# Editing a minibinder against a LuxR-related regulator from Yersiniaceae

The binder covered a largely nonpolar surface on a LuxR C-terminal-related transcriptional regulator from Yersiniaceae. This surface comprised the target's last helix and short tail, together with a stretch nearer its N-terminus, and had charged residues around its rim. All structures and affinity changes described here were predicted by computer, and none came from an experiment.

Target sequence: MAIVDPTYLYRERNQFPSLTDKEFHTFCTYCQCMNVKAVADFNNCSESSVWKHLRSCKQKLNVSNDLDLYFLFFQKKIPFDKLYPQLSRDEVLLLAAFSFYRTRSAIAKTLGIPYKEVYFALVRIKNLLGFENLESLRVNFMIMVTLLP

Starting binder, 68 residues: MIEEVLELFEELMKNAKSPEEYEYAMKKEYFFLSYVAQFLEDRDEDDDEEFEEYLRQLIKRLKKMLKQ

Modelled complex:
Amino acid sequence: MAIVDPTYLYRERNQFPSLTDKEFHTFCTYCQCMNVKAVADFNNCSESSVWKHLRSCKQKLNVSNDLDLYFLFFQKKIPFDKLYPQLSRDEVLLLAAFSFYRTRSAIAKTLGIPYKEVYFALVRIKNLLGFENLESLRVNFMIMVTLLP
Amino acid sequence: MIEEVLELFEELMKNAKSPEEYEYAMKKEYFFLSYVAQFLEDRDEDDDEEFEEYLRQLIKRLKKMLKQ
């Protein structure tokens, strides 16, 4: 399958002048999938190279985790706080982590919150937004992310 | 269902009324393919039903967009 890489079309390049072109390319691609292995495959490079570029991006952009990169890249297009006015920033981050990461342990580590609190916080978010179950919540978030301008 | 989503993005590109609409469809197809690649590599059997629901809802939304 031939995938056309549209990163050269991203006008966001001008919003991150501190990044090199390679760093921006890695950052942009990573924000599409949040998966280092997928980025390495798309860029035909090692996972180690992707990790180095993402670490440099985090240092230059003064953020500490991978989800902060995601929100920096997309927040200027459509602020998630405006899409989810009932949720705090931390709750939107938790919803995003739930949608991208497979385990409560990974979610807890990424966000720096107690493992025991992840499930209850997700249920609270589900109820605030009026979803029947956590799976419906995640599907809705992924549809929204897929179709973001 | 994946093939249908790709066909719908291609129709959005074909029907684009401006460079901005064309670029949107290209970027979203790339995002979708990136997500599919992640899903296929990280796939757990319990995830299949949720992924099918994601595809069904995405198809519905894309068809609605083509009507406009």
């Amino acid at each position: 399958m031939a995938i056309v890489d549209p990163t050269y079309l991203y006008r966001e390049r001008n919003q991150f002048p501190s990044l090199t072109d390679k760093e921006f390319h890695t950052f942009c691609t990573y924000c599409q999938c949040m998966n280092v292995k997928a980025v390495a495959d798309f860029n035909n490079c090692s996972e180690s190279s992707v990790w180095k570029h993402l670490r440099s991006c985090k240092q230059k952009l003064n953020v500490s985790n991978d989800l902060d990169l995601y929100f920096l890249f997309f927040q200027k297009k459509i602020p998630f706080d405006k899409l989810y006015p009932q949720l705090s920033r931390d709750e939107v981050l938790l919803l995003a982590a739930f949608s991208f990461y497979r385990t409560r342990s990974a979610i807890a580590k990424t966000l720096g919150i107690p493992y025991k609190e992840v499930y209850f916080a997700l249920v609270r978010i589900k109820n605030l937004l009026g979803f029947e179950n956590l799976e419906s919540l995640r599907v809705n978030f992924m549809i929204m992310v897929t179709l973001l301008p | 269902m994946i093939e249908e989503v790709l066909e719908l993005f291609e129709e959005l590109m074909k029907n684009a009324k401006s460079p901005e609409e064309y670029e949107y469809a290209m970027k979203k197809e790339y995002f979708f393919l990136s997500y599919v690649a992640q899903f296929l590599e990280d796939r757990d059997e319990d995830d299949d039903e949720e992924f099918e629901e994601y595809l069904r809802q995405l198809i519905k939304r894309l068809k609605k967009m083509l009507k406009q």

At the start, helix 2 of the binder laid Tyr24, Lys28, Phe31 and Tyr35 along the target's Met142 to Pro149 segment. Helix 3 added Tyr54 and Leu58, while its Asp47 and Glu50 formed salt bridges with the target's Arg102 and Arg138. A script chose the edits. Each variant was made from, and compared with, the working design, meaning the best one so far.

## 1. F31Y, D42N, R61F

Together, F31Y, D42N and R61F were expected to reduce affinity. No reliable binding arrangement emerged. In helix 2, Phe31 had rested against the target's Gln32, Met142, Val145 and Thr146, a mostly nonpolar setting that may not suit a hydroxyl. However, Arg61 had also contacted target Leu147, and only Asp42 had lacked a steady partner, so the cause remained open.

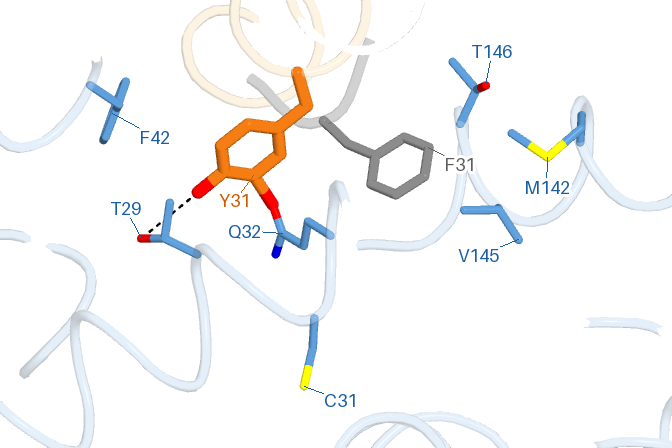
F31Y near target Gln32, Met142, Val145 and Thr146, with the old side chain gray, the new one orange and target residues blue. In every panel, a dashed line is a polar contact in that particular model; the text goes by what most predictions agree on, which may be fewer bonds.

## 2. E23D, Y30E, E53R

A large drop in affinity was predicted for E23D, Y30E and E53R. The binder could not be placed with confidence. Glu23 had formed a salt bridge with target Arg11, Tyr30 had leaned on target Ile3 and Phe42, and Glu53 had grazed target Val139. Shortening the acid or putting a charge beside nonpolar groups could each have contributed.

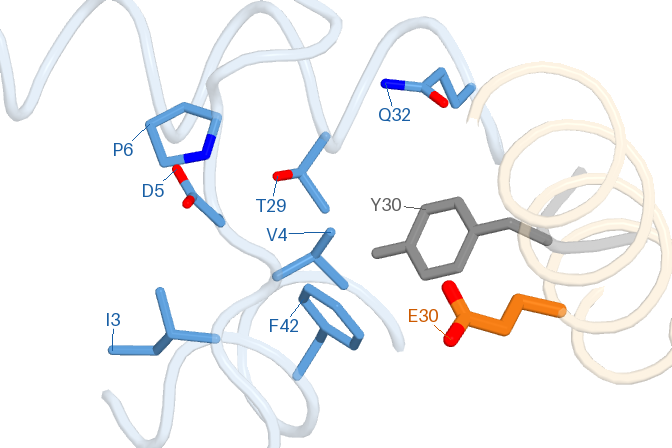
Y30E beside target Ile3, Gln32 and Phe42.

## 3. Y30H

Y30H alone was expected to reduce affinity. This helix 2 position exchanged its contacts with the target's Ile3 and Phe42 for Ala2 and Val4. The smaller, more polar histidine ring probably buried less nonpolar surface, and the starting design was kept.

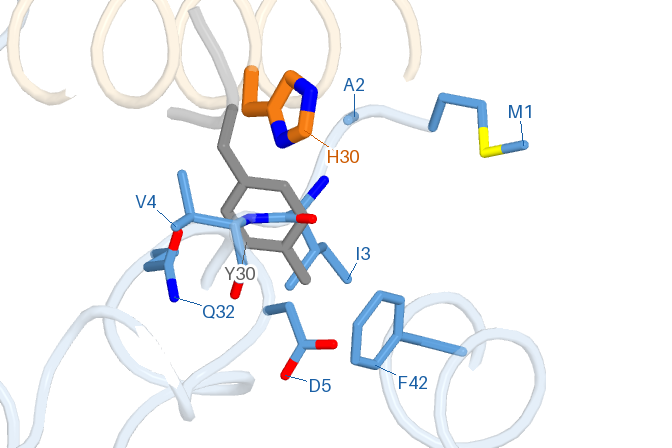
Y30H among target Ala2, Ile3, Val4 and Phe42.

## 4. Q38R

Q38R was expected to enhance affinity, and became part of the working design. Gln38, in helix 2, had only brushed the target's Cys33, Asn35 and Phe100, whereas arginine lay against Leu67 and Phe100. Its long chain and flat guanidinium group can cover aliphatic and aromatic surfaces.

The binder also shifted, bringing its Met26, Lys27 and Tyr30 onto target Phe42, Gln32 and Asn35, respectively. Its Lys28 stopped packing on target Leu148, and its Phe31 left target Gln32. The benefit may have come partly from this reseating.

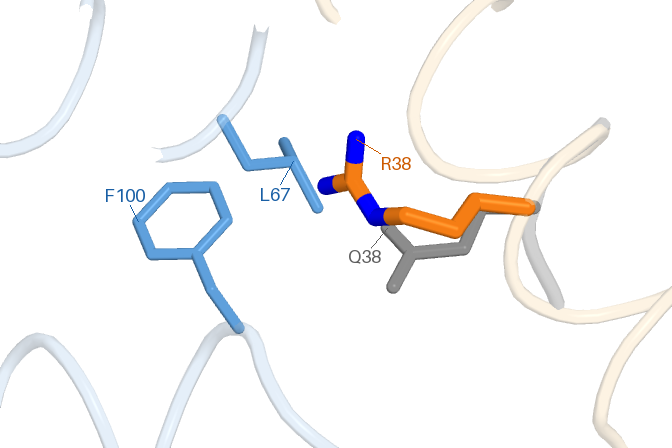
Q38R with target Leu67 and Phe100, the old binder overlaid on the new pose.

## 5. E50Q, E53H, M65A

The helix 3 edits E50Q, E53H and M65A were expected to reduce affinity sharply. The modelled complex was unreliable. Glu50 had paired with target Arg138, a salt bridge that neutral glutamine cannot make. That loss was a plausible but unisolated cause, since Glu53 and Met65 had made light contact with target Val139 and Leu147.

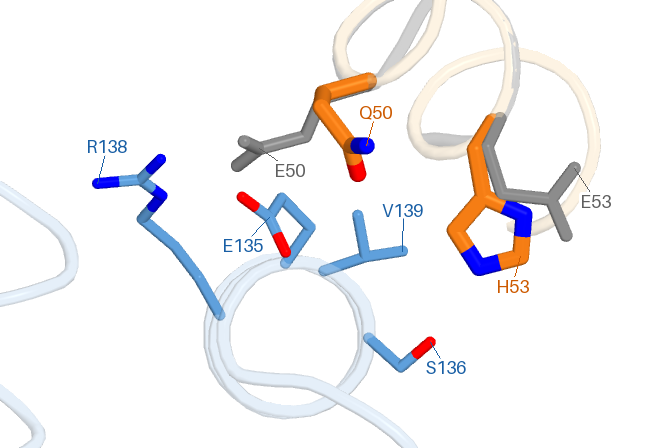
E50Q and E53H near target Glu135, Arg138 and Val139, the variant overlaid on the earlier pose.

## 6. K28R, R61K, K63E

With K28R, R61K and K63E, predicted affinity fell steeply. No dependable pose was found. Lys28 had contacted target Leu147 and hydrogen-bonded to the Leu148 backbone. In helix 3, Arg61 had covered target Ile143 and Leu147, while Lys63 had no lasting partner. Two swaps preserved charge and one reversed it, and their effects could not be separated.

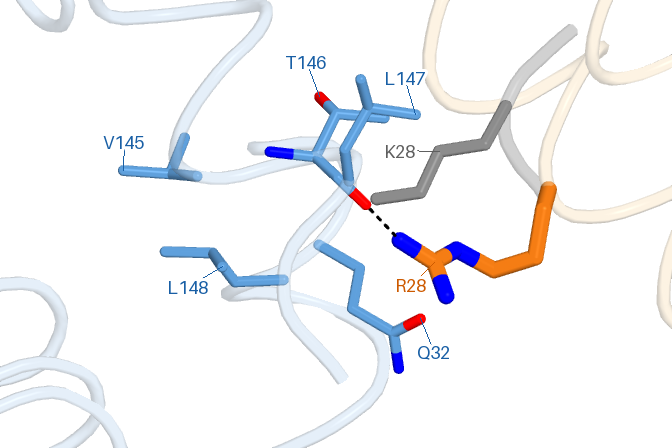
K28R beside target Gln32, Thr146, Leu147 and Leu148.

## 7. E23Y, F31V, Y54V

Combining E23Y, F31V and Y54V was expected to reduce affinity greatly. The binder's position became uncertain. Glu23 was by now marginal, but Phe31 had been nestled among target residues including Cys33, Met34, Tyr70 and Val145. Tyr54 had covered target Val139, Met142 and Ile143 and hydrogen-bonded to Thr146. Two small valines probably left the centre of the interface underfilled.

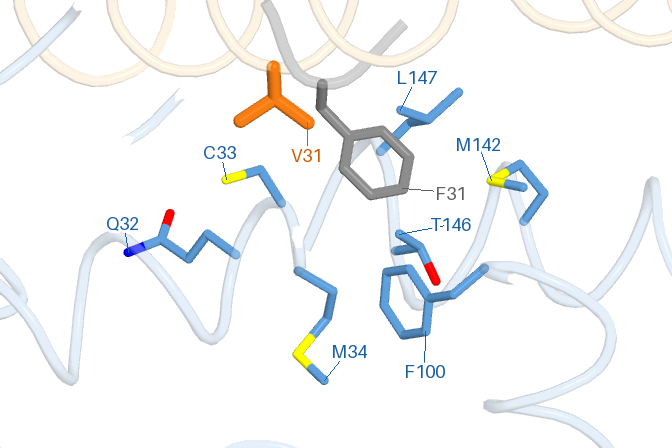
F31V among target Cys33, Met34, Phe100 and Thr146.

## 8. R43I

The loop edit R43I was expected to reduce affinity. Arg43 had made no consistent contact, and isoleucine only skimmed target Arg102. The binder moved, separating its Tyr30 from target Asn35 and its Phe31 from target Phe100. An altered loop shape may have disturbed how helix 2 sat.

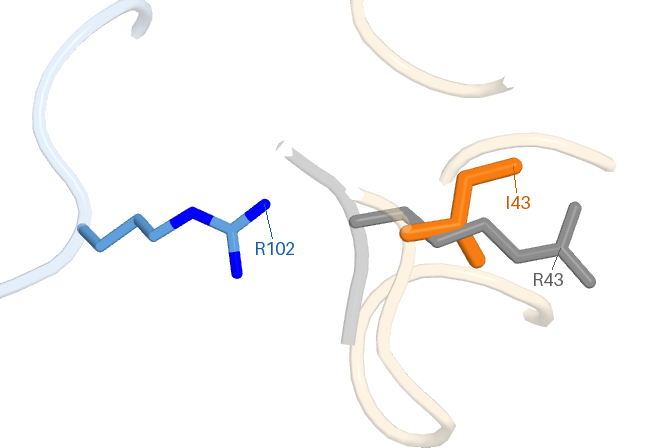
R43I near target Arg102, the old binder overlaid on the new pose.

## 9. F9E, E23Q, R38K

Lower affinity was predicted for F9E, E23Q and R38K. Position 9 in helix 1 stayed clear of the target, and position 23 remained peripheral. Lys38 kept arginine's contact with target Leu67 but not Phe100, perhaps for want of a flat end group. Binder Phe31 also lost that ring, and a new salt bridge from binder Glu50 to target Arg102 evidently did not compensate.

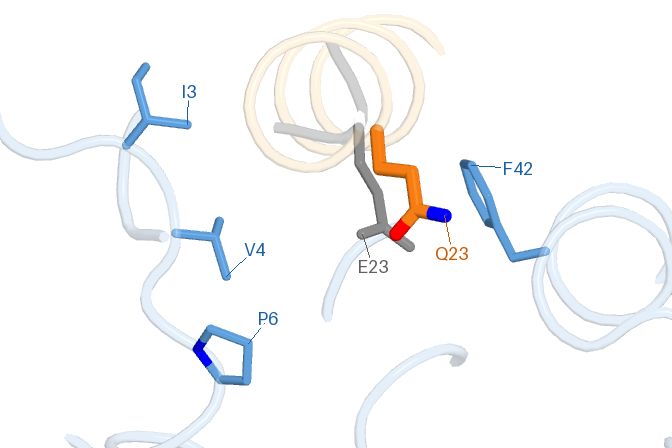
E23Q near target Ile3, Val4 and Phe42.

## 10. E23D

On its own, E23D was expected to reduce affinity. Glu23 had lightly touched the target's Ile3, Val4 and Phe42, and the shorter aspartate no longer reached them steadily. Such faint contacts explain little, and aspartate's lower helix propensity may also have mattered.

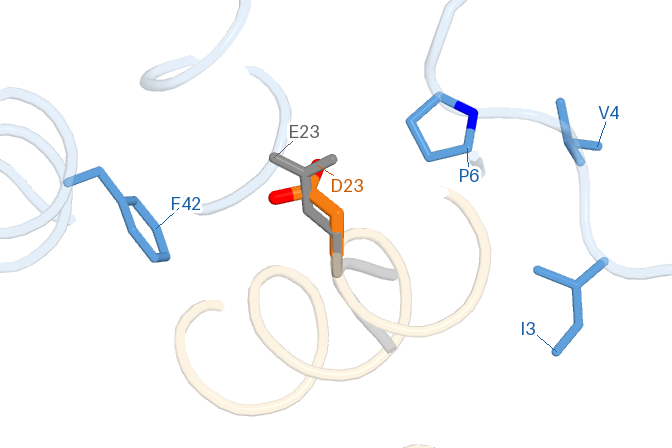
E23D with target Ile3, Val4, Pro6 and Phe42.

## 11. F9H, R38F, Q57M

F9H, R38F and Q57M brought a large predicted loss of affinity. No trustworthy complex was obtained. Phe9 had no regular partner, Arg38 had lain on target Leu67 and Phe100, and Gln57 on target Ile143. More hydrophobic side chains at the latter two positions might have seemed suitable, and the earlier contacts did not explain the result.

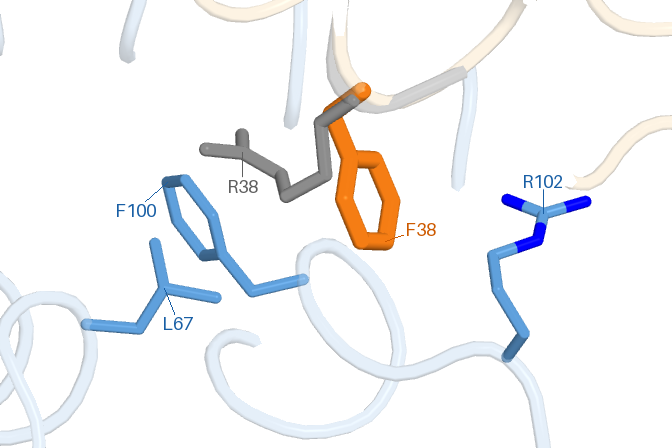
R38F near target Leu67, Phe100 and Arg102, the variant overlaid on the earlier pose.

## 12. D47E

D47E was expected to reduce affinity severely. Asp47, in helix 3, had formed a salt bridge with target Arg102, and with glutamate the binder had no well-defined placement. Since the charge was unchanged, the extra methylene may have spoiled the geometry of the pair or the local helix structure.

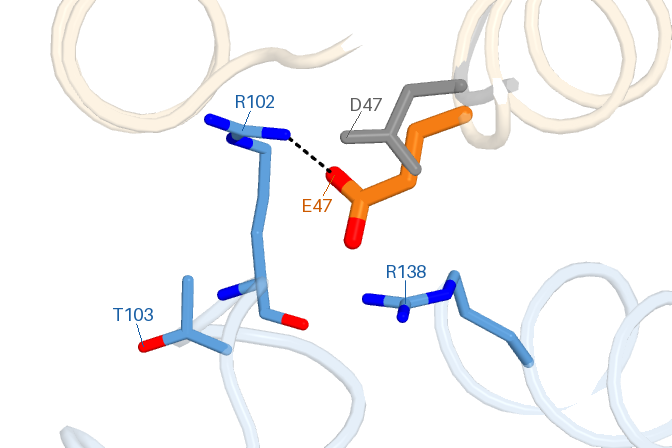
D47E beside target Arg102, Thr103 and Arg138.

## 13. E23I, F31Y, Q57L

Affinity was expected to fall a long way with E23I, F31Y and Q57L. Ile23 had no stable contact, and Leu57 stayed on target Ile143. Tyr31 rested on target Gln32, giving up phenylalanine's whole pocket and its backbone hydrogen bond to target Cys33. The binder shifted, and its Lys27 and Tyr30 lost target Gln32 and Asn35. Both F31Y variants thus suggested a poorly tolerated hydroxyl, though neither tested it alone.

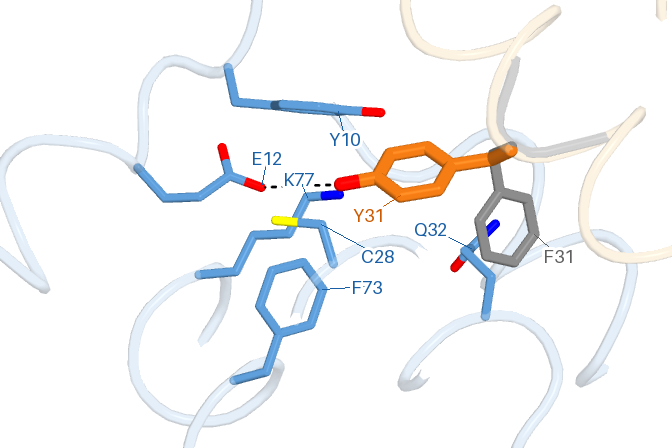
F31Y near target Tyr10, Gln32 and Phe73, the old binder overlaid on the new pose.

## 14. S34H

For S34H, the prediction was a much lower affinity. Ser34, in helix 2, had sat against target Met34 and hydrogen-bonded to its backbone, while histidine held no steady contact. The binder moved, and its Met26, Lys27 and Tyr30 lost the contacts gained with Q38R. The ring was probably too bulky for so close an approach.

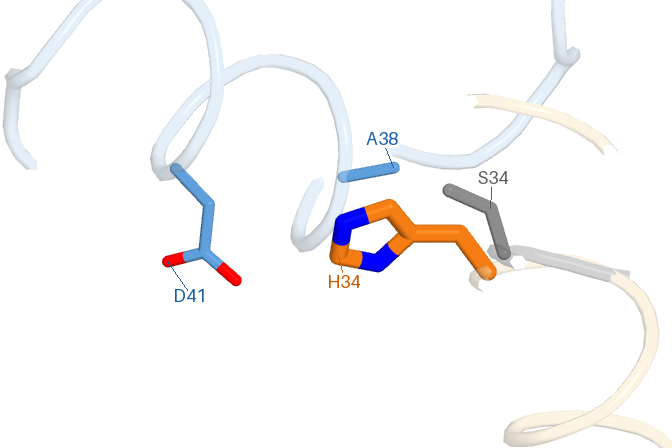
S34H near target Ala38 and Asp41, the old binder overlaid on the new pose.

## 15. L58I

L58I was expected to reduce affinity substantially. In helix 3, isoleucine kept leucine's contacts with target Thr146 and Leu147 and added Ile143. Yet the binder shifted, and again its Met26, Lys27 and Tyr30 lost their partners. Branching close to the backbone may have changed how the helices packed, so that a local gain came at a cost elsewhere.

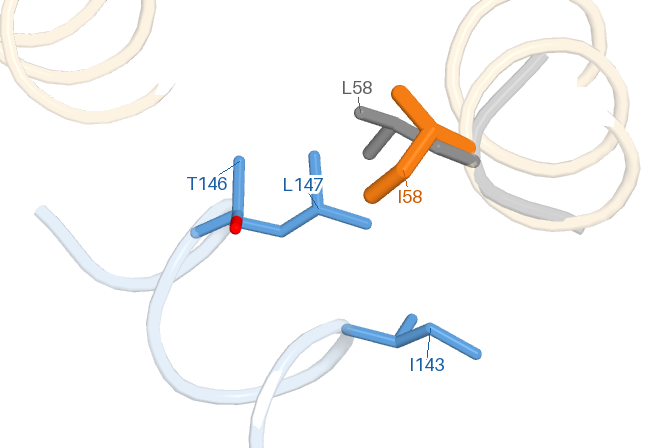
L58I against target Ile143, Thr146 and Leu147, the old binder overlaid on the new pose.

## 16. M26K, K28R, E53L

Together, M26K, K28R and E53L were expected to enhance affinity, and all were carried into the working design. Lys26 kept methionine's contact with target Phe42. Arg28 hydrogen-bonded to the backbones of target Gln32 and Thr146 as well as Leu148, as suits a group with several donors. Leu53 settled on target Ser136 and Val139, giving that valine a nonpolar neighbour.

Elsewhere, binder Phe9 reached target Leu147, while Phe31 and Arg38 lost target Phe100. No edit could be credited alone, and K28R had fared poorly with different companions in variant 6.

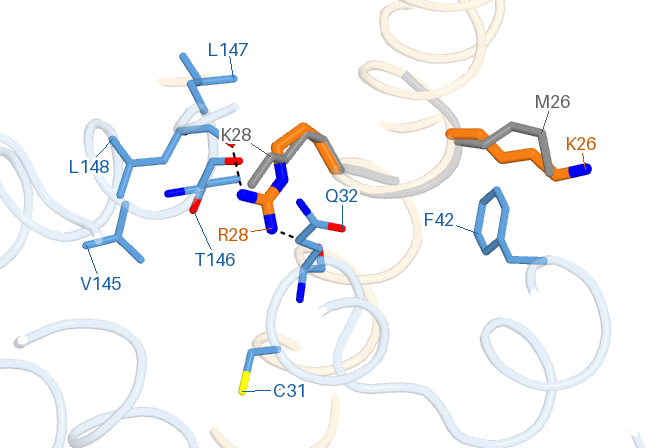
K28R and M26K with target Gln32, Phe42, Thr146 and Leu148.

## 17. E11K, E23I, F39Y

E11K, E23I and F39Y were expected to reduce affinity. Position 11 in helix 1 remained away from the target. Glu23 had come to rest on target Phe42, which isoleucine only brushed, and Tyr39 lost a faint contact with target Arg102. Binder Lys27 also left target Cys33. These small losses may have added up.

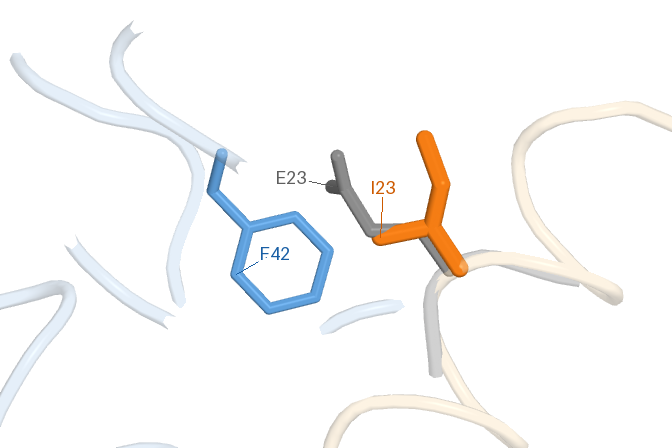
E23I beside target Phe42.

## 18. F9Q, F31L, E50Y

Predicted affinity declined with F9Q, F31L and E50Y. Gln9 lost target Leu147. Leu31 kept target Val145 and Thr146 and reached Phe74, but lost Cys33, Met34 and Tyr70. Tyr50 hydrogen-bonded to target Arg102 but forfeited the Arg138 salt bridge. The binder slid, gaining contacts with the target's tail while leaving Gln32 and Phe42, apparently a poor exchange.

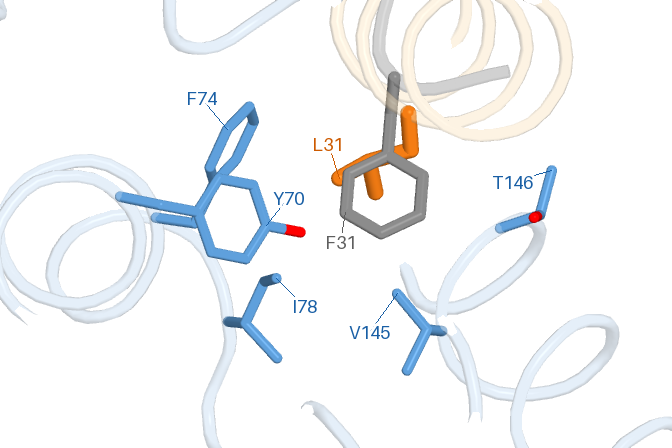
F31L among target Tyr70, Phe74, Val145 and Thr146, the old binder overlaid on the new pose.

## The final design

Variant 16 was the best overall, carrying M26K, K28R, Q38R and E53L. Its interface was modelled with confidence, and it was expected to bind far more tightly than the starting design.

Final sequence: MIEEVLELFEELMKNAKSPEEYEYAKKREYFFLSYVARFLEDRDEDDDEEFELYLRQLIKRLKKMLKQ

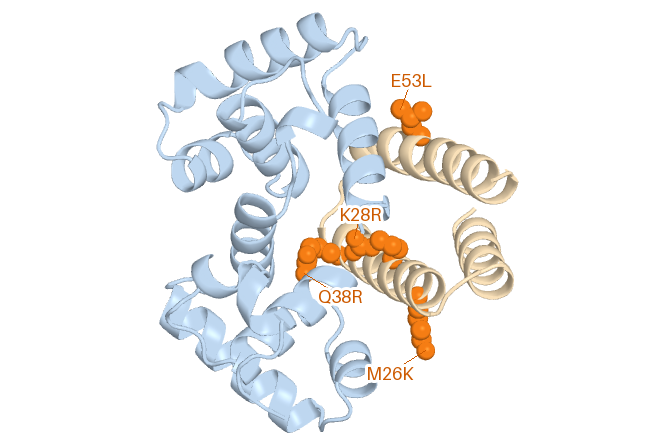
The final complex, with the target pale blue, the binder pale orange and side chains that differ from the start shown as orange spheres.

## What this target wants from a binder

The predictions favored an aromatic and aliphatic centre. Binder Phe31 filled the pocket formed by target Cys33, Met34, Tyr70, Val145 and Thr146, while Tyr54 and Leu58 covered the target's last helix and Tyr24 its tail. Tyr30 was preferred to histidine. Target backbone groups were met by a small hydrogen-bonding Ser34 and by Arg28, and the rim arginines by Asp47 and Glu50. Arginine at 38 helped on its own, although its packing did not persist in the final model. Arg28, Lys26 and Leu53 were supported only as a set.

The predictions argued against bulk at binder position 34, isoleucine at 43 or 58, a longer acid at 47 and a shorter one at 23. Replacements of Phe31 or Glu50 also fared poorly, though always alongside other edits. Overall, they favored keeping helix 2 seated against target Gln32, Asn35 and Phe42, even over gaining contacts elsewhere.